Researcher: The target is a bacterial NIPSNAP domain-containing protein, possibly one domain of it: MPTVQLRRYEIEDGQMDVFLPYWKKLIEQREKFGFRVVFAYVDETNNDIVWAVEHDGDFAAAEAEYFHSSERAAALIGAPLVMKGIKVGMASRVV

The starting design is a 120-residue nanobody: QWQLVESGGGLVQAGGSLRLSCTASGFIYITEFEGWYRQTAGNEREWVALILPSGVTLYADSVKGRFTISRDNAKNTVYLQMNSLKPEDTAVYYCTALVQEKRNYLRRYWGQGTPVTVSS

The predicted pose of the binder on its target:
Amino acid sequence: MPTVQLRRYEIEDGQMDVFLPYWKKLIEQREKFGFRVVFAYVDETNNDIVWAVEHDGDFAAAEAEYFHSSERAAALIGAPLVMKGIKVGMASRVV
Amino acid sequence: QWQLVESGGGLVQAGGSLRLSCTASGFIYITEFEGWYRQTAGNEREWVALILPSGVTLYADSVKGRFTISRDNAKNTVYLQMNSLKPEDTAVYYCTALVQEKRNYLRRYWGQGTPVTVSS
């Protein structure tokens, strides 16, 4: 079974529209490292984005490779700093 | 209680140099310093320099070749060496970091800012 990681990004009020294009740009780079987005939703009540990624191989090794990548570094250029916090957890599918 | 503390700002003549420091004080675990931003009056904060966990450094085009970001993990400190300063570098400089507050949670913090004035 693939390893799944849940992510919740807390976004500054009124800034989700500024954040989403940046998030999509980062996701495109993450996918080059074997990650797949399982779901992604804006939680409109709490102004968060909740999303999950999965990987078939060694998740920690692939994540480290992505975090050290020139692709991620390039995608971070000019990033809007509208993210107040990040919650991250490892997950198991139940349905 | 911990905080991010910037230092090293001040008044300098054009062509001069300053070294900014950003230190996490107190008993905390810092996973990453994201870098330095600056703000002029009436404008939003703008990116200046980033240092990634890998050690890769990135700079805004306006400061490339003049500014150098570095990190000393043993001291929980990020530095910004600013050389060949220009009047357009005048701003309040802020550091920011993501700090692990719980096992599974990181929160972004900003320093209070350190003013830099570059005179002609």
């Amino acid at each position: 079974m693939p390893t799944v990681q849940l992510r919740r990004y807390e976004i500054e009020d009124g800034q989700m529209d500024v954040f989403l294009p940046y998030w999509k740009k980062l996701i495109e780079q993450r996918e080059k490292f074997g990650f797949r987005v399982v779901f992604a939703y804006v939680d409109e009540t709490n102004n968060d984005i909740v999303w999950a990624v999965e990987h078939d191989g060694d998740f920690a090794a692939a994540e480290a490779e992505y975090f050290h990548s020139s692709e991620r570094a390039a995608a971070l250029i000019g990033a809007p700093l509208v993210m107040k916090g990040i919650k991250v957890g490892m997950a198991s599918r139940v349905v | 209680q911990w905080q991010l503390v910037e230092s090293g700002g001040g008044l300098v003549q054009a062509g001069g140099s300053l070294r900014l420091s950003c230190t996490a004080s107190g008993f905390i675990y810092i996973t990453e310093f994201e870098g330095w931003y600056r703000q002029t009056a009436g404008n939003e904060r703008e990116w200046v320099a980033l240092i990634l966990p890998s050690g890769v450094t990135l700079y805004a085009d306006s400061v490339k070749g003049r500014f150098t970001i570095s990190r000393d993990n043993a001291k929980n400190t990020v530095y910004l060496q600013m050389n060949s300063l220009k009047p357009e570098d005048t701003a309040v400089y802020y550091c920011t970091a993501l700090v692990q507050e719980k096992r599974n949670y990181l929160r972004r913090y900003w320093g209070q800012g350190t003013p830099v004035t570059v005179s002609s």

How does it sit on the target?

Modeller: Every structure and binding outcome here is computed rather than measured. Numbering is sequential along each chain, not by an antibody scheme.

The binder's CDR3 loop runs alongside a target strand, with N104, L106 and R108 making backbone hydrogen bonds to target V88, I86 and K84, respectively. Binder Y105 lies across that strand and reaches target E10. In CDR2, L52, S54 and L58 meet the target's helical residues H68, A73 and L76. From the framework, W47 rests on target loop residue I77, and Y37 and W110 on L81.

Researcher: The first trial is L106→I, where the binder's backbone pairs with target I86. What happens?

Modeller: Predicted binding is about the same, and the start remains the working design. Isoleucine keeps the backbone bond, which may explain the tolerance, though binder N104 loses its contact with target K87.

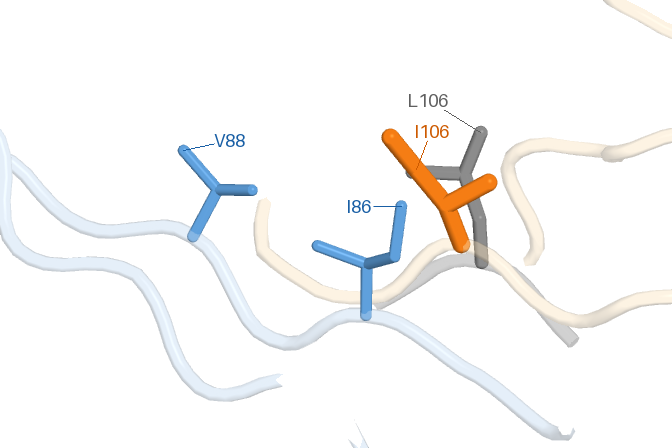
L106→I near target I86 and V88, with the old side chain gray, the new one orange and target residues blue. Each close-up shows one of several predicted models, with close polar atoms joined by dashes; only those that persist from model to model count as bonds in the text.

Researcher: What about R107→H? That CDR3 arginine only grazes target K84 and G85.

Modeller: It is a poorer predicted binder, with no reliable placement on the target. Arginine's faint contacts don't explain the loss.

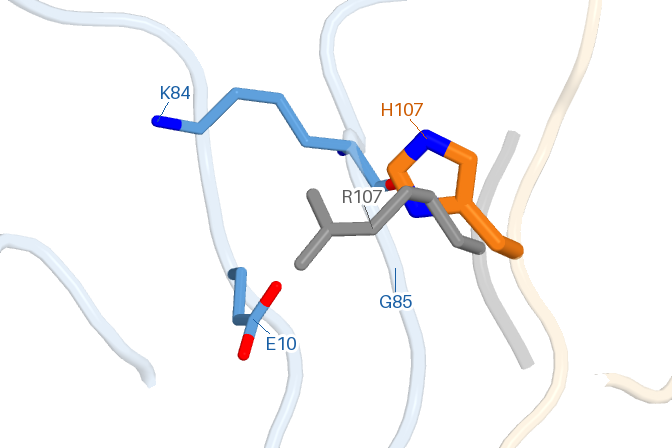
R107→H near target E10, K84 and G85.

Researcher: N104→L + R108→D changes both ends of the paired stretch. Besides their backbone bonds, N104 touches target K87 and R108 hydrogen-bonds to the backbone of target M83.

Modeller: The pair is predicted to destabilize the complex greatly, leaving its geometry uncertain. Aspartate cannot donate arginine's hydrogen bond, and leucine removes a polar group beside K87, but neither substitution can be blamed separately.

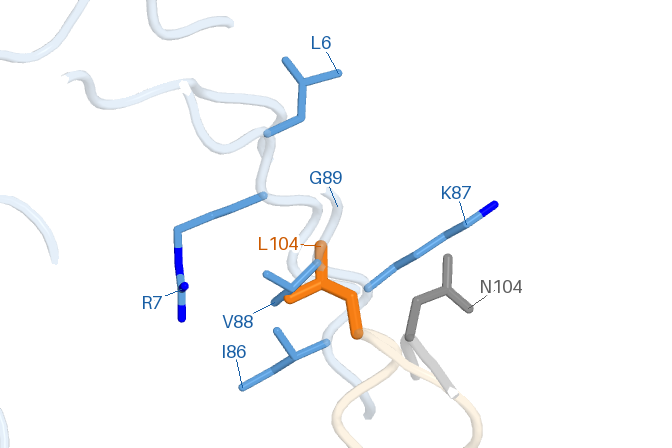
N104→L, overlaid on the working design's pose, near target I86, K87 and V88.

Researcher: In CDR2, L52 rests against target A73 and L76. How does L52→W fare?

Modeller: It gives a poorer predicted binder whose contacts cannot be assigned. Tryptophan may be too bulky to sit against this helix.

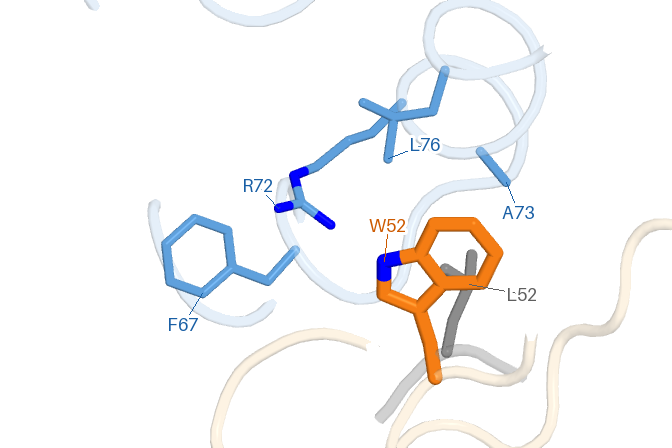
L52→W near target F67, R72, A73 and L76.

Researcher: And L52→F, a smaller ring facing the same two residues?

Modeller: That too is predicted to destabilize the complex, and no dependable pose emerges. Both rings are hydrophobic, so leucine's shape probably matters here.

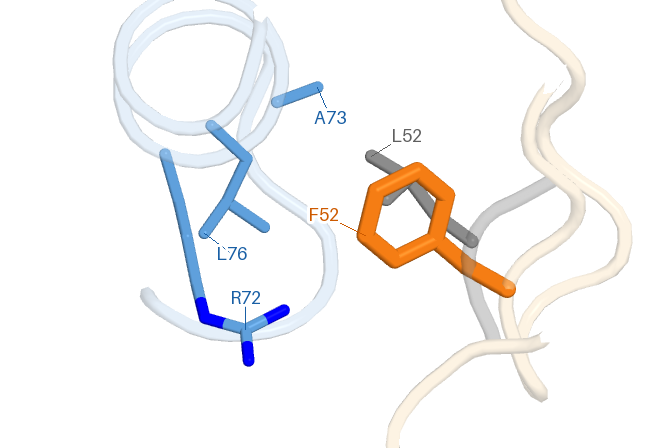
L52→F near target R72, A73 and L76.

Researcher: Next is Y105→R + R108→E. Y105 hydrogen-bonds to target E10 and lies against it and G85, I86 and K87, while R108 bonds to the M83 and K84 backbone.

Modeller: This is a far poorer predicted binder, without a clear binding mode. Losing the ring's broad contact could be responsible, as could placing an acid near backbone oxygens.

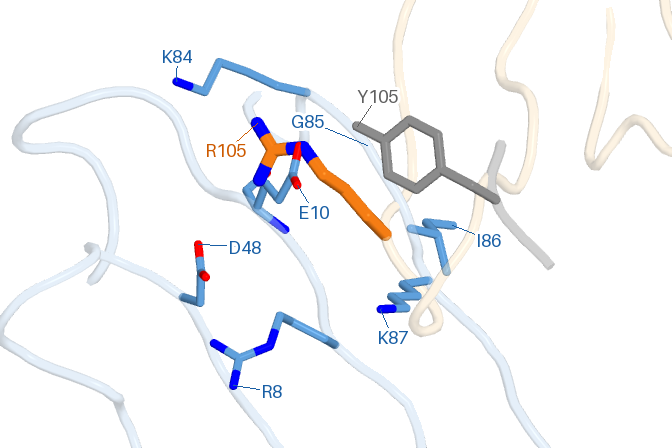
Y105→R, overlaid on the working design's pose, near target E10, G85, I86 and K87.

Researcher: What of Y105→A + L106→D, changing that tyrosine and the neighbor that pairs with target I86?

Modeller: Together they are predicted to destabilize the complex, and the new contacts are uncertain. Alanine cannot cover tyrosine's surface, and aspartate generally suits strands poorly, so either may contribute.

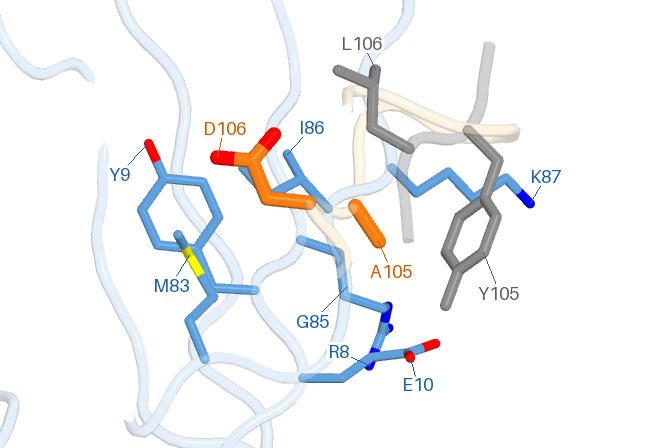
Y105→A + L106→D, overlaid on the working design's pose, near target E10, G85, I86 and K87.

Researcher: L98→V + R107→Q alters light CDR3 contacts, L98 with target I86 and R107 with K84 and G85. What follows?

Modeller: A much poorer predicted binder, which cannot be placed with confidence. Such slight contacts don't account for that. One or both residues may help shape the loop.

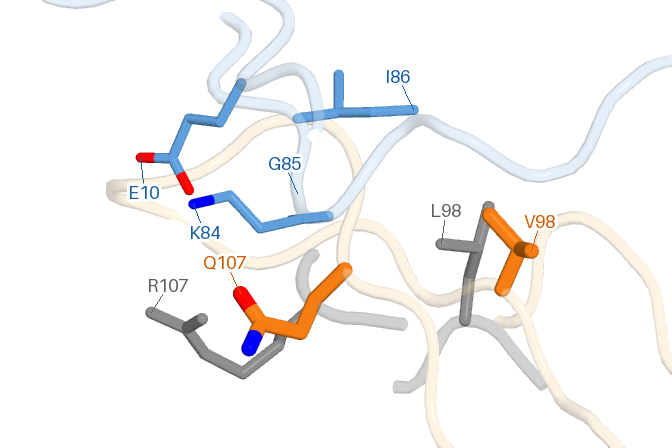
L98→V + R107→Q, overlaid on the working design's pose, near target K84, G85 and I86.

Researcher: And F33→L in CDR1, where phenylalanine has no consistent target contact?

Modeller: It is predicted to stabilize the complex and joins the working design. Leucine makes no consistent contact in this trial either, so the cause is unclear. A smaller side chain might let its neighbors settle better.

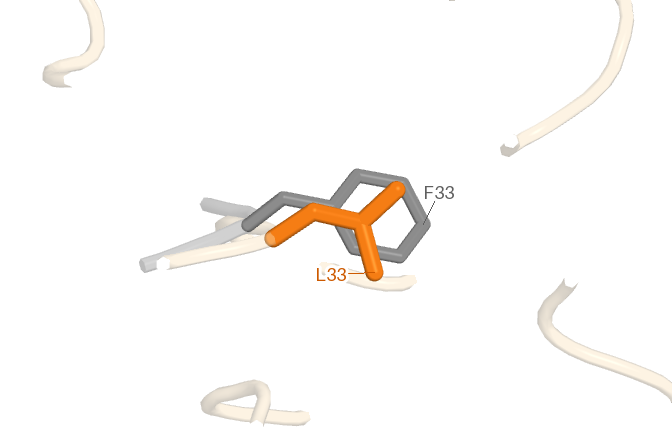
F33→L, with no target residue close enough to draw.

Researcher: On that background, what does L52→I + Y105→F do? L52 meets target A73 and L76, while Y105 covers the strand and bonds to target E10.

Modeller: It is predicted to destabilize the complex severely, with no trustworthy pose. Phenylalanine lacks the hydroxyl for E10, and isoleucine branches closer to the backbone than leucine. Either difference could matter.

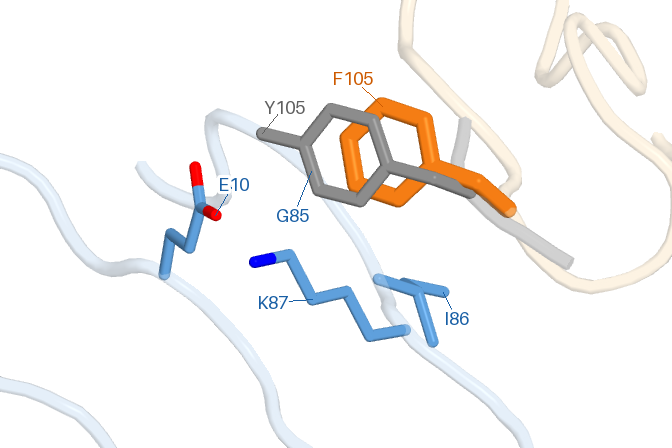
Y105→F near target E10, G85, I86 and K87.

Researcher: What about Y105→R alone, at that same contact with target E10 and the strand?

Modeller: It makes a far poorer predicted binder, and its placement is unresolved. Arginine could in principle pair with E10, but charge apparently cannot replace a flat ring tipped with a hydroxyl.

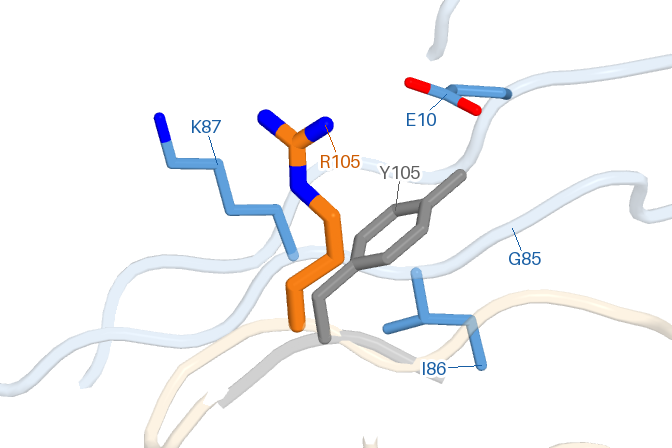
Y105→R near target E10, G85, I86 and K87.

Researcher: Next is R108→Q. In the working design, R108 leans on target L81 and K84 as well as bonding to the M83 and K84 backbone.

Modeller: This is a better predicted binder, so Q108 is carried forward with L33. Glutamine loses the M83 bond but keeps the other contacts, and binder L106 now nestles against target I86. A neutral side chain may sit more comfortably beside positively charged K84.

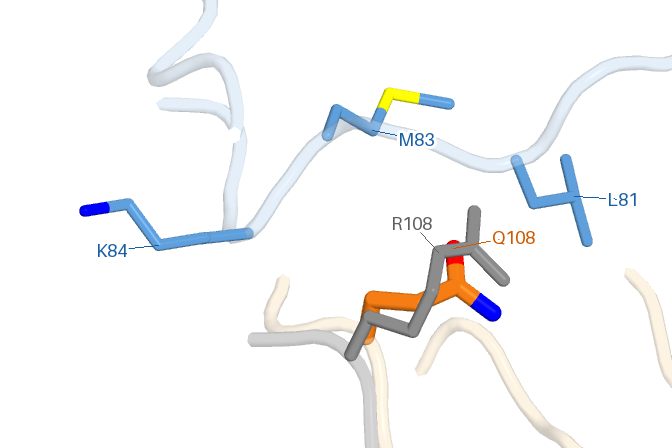
R108→Q near target L81, M83 and K84.

Researcher: How about L58→Y in CDR2? That leucine now touches target A73 and L76.

Modeller: The substitution is predicted to destabilize the complex greatly, leaving no reliable contacts to read. As at position 52, an aromatic ring may crowd the helix.

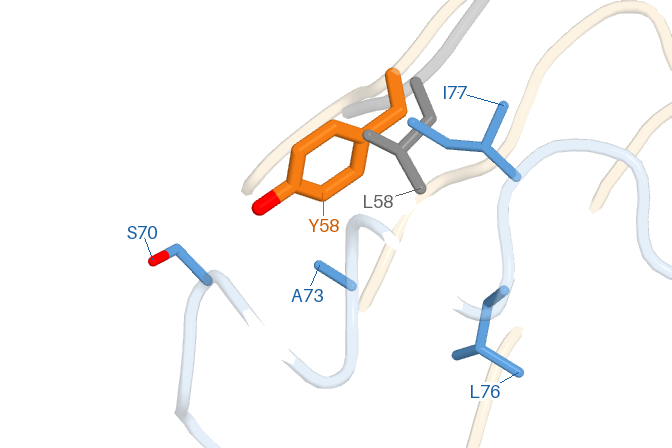
L58→Y near target S70, A73, L76 and I77.

Researcher: And N104→R + Y105→L? N104 pairs with the backbone of target V88, and Y105 still spans target E10 and G85 through K87.

Modeller: The result is a much poorer predicted binder of uncertain orientation. Leucine offers neither ring nor hydroxyl, and arginine might repel K87, but their effects aren't separated.

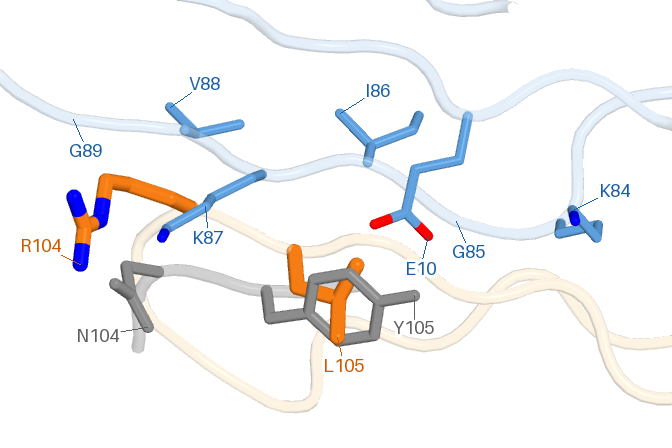
N104→R + Y105→L, overlaid on the working design's pose, near target E10, K87 and V88.

Researcher: What does E32→D + S54→H do? E32 in CDR1 only brushes target F67 and R72, and S54 in CDR2 now scarcely reaches target H68.

Modeller: The pair is predicted to stabilize the complex, and both enter the working design. D32 forms a salt bridge with R72 and H54 rests against H68, while binder Q108 stops packing against target K84. The shorter acid may position its charge better, and histidine offers more surface than serine, but neither earns the credit alone.

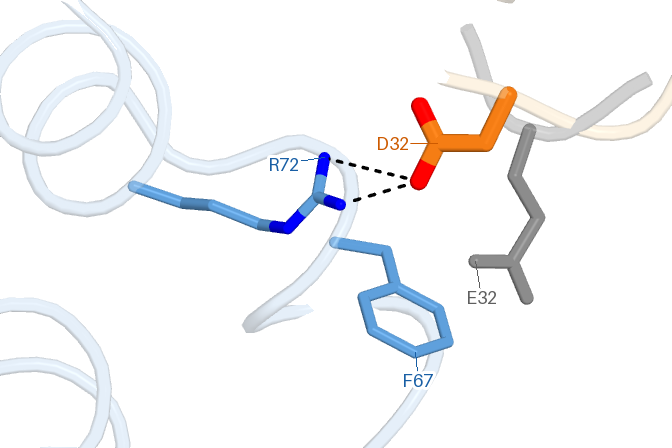
E32→D near target F67 and R72.

Researcher: And Y105→S, which keeps a hydroxyl where tyrosine meets target E10 and the strand?

Modeller: It is a far poorer predicted binder, with no settled pose. Serine is probably too short to reach E10 or cover the strand.

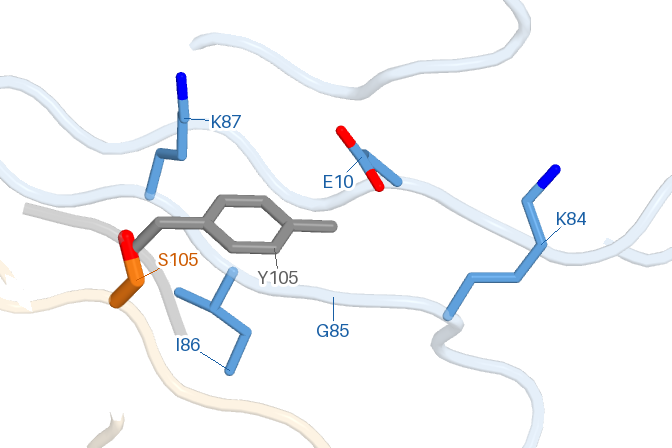
Y105→S near target E10, G85, I86 and K87.

Researcher: Which design ranks highest overall?

Modeller: The one carrying E32→D + F33→L + S54→H + R108→Q, a far better predicted binder than the start: QWQLVESGGGLVQAGGSLRLSCTASGFIYITDLEGWYRQTAGNEREWVALILPHGVTLYADSVKGRFTISRDNAKNTVYLQMNSLKPEDTAVYYCTALVQEKRNYLRQYWGQGTPVTVSS

Its interface is modelled with confidence. Here binder L33 does touch target L76 and L81, and binder Y37 hydrogen-bonds to the backbone of target A79.

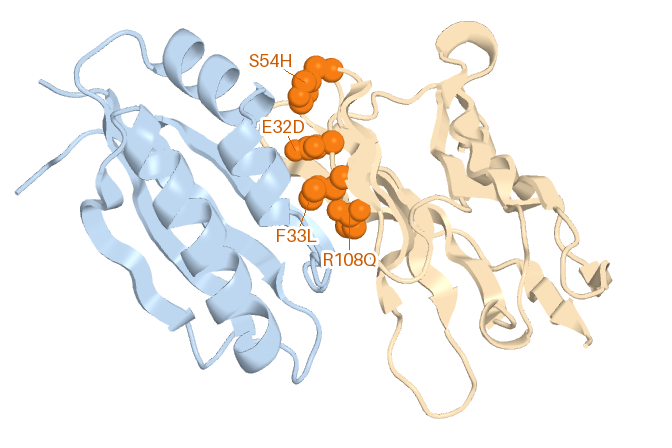
The whole final complex, with the target pale blue, the binder pale orange and side chains that differ from the start as orange spheres.

Researcher: So what does this target want from a binder?

Modeller: The predictions favor a CDR3 whose backbone pairs with the target strand through positions 104, 106 and 108, with tyrosine at 105 to cover the strand and bond to target E10. Leucine or isoleucine serves at 106, and neutral glutamine is preferred to arginine at 108.

Against target A73, L76 and L81, they favor leucines at binder positions 33, 52 and 58. Framework Y37, W47 and W110 cover the target loop from I77 to L81, though no trial varies them. Binder D32 and H54, facing target R72 and H68, are favored as a pair.

They argue against aromatic rings at 33, 52 or 58, replacing Y105, and histidine at 107. Acids at 106 or 108, glutamine at 107 and substitutions at 98 or 104 fare poorly too, but appear only in combinations, so those warnings are less certain.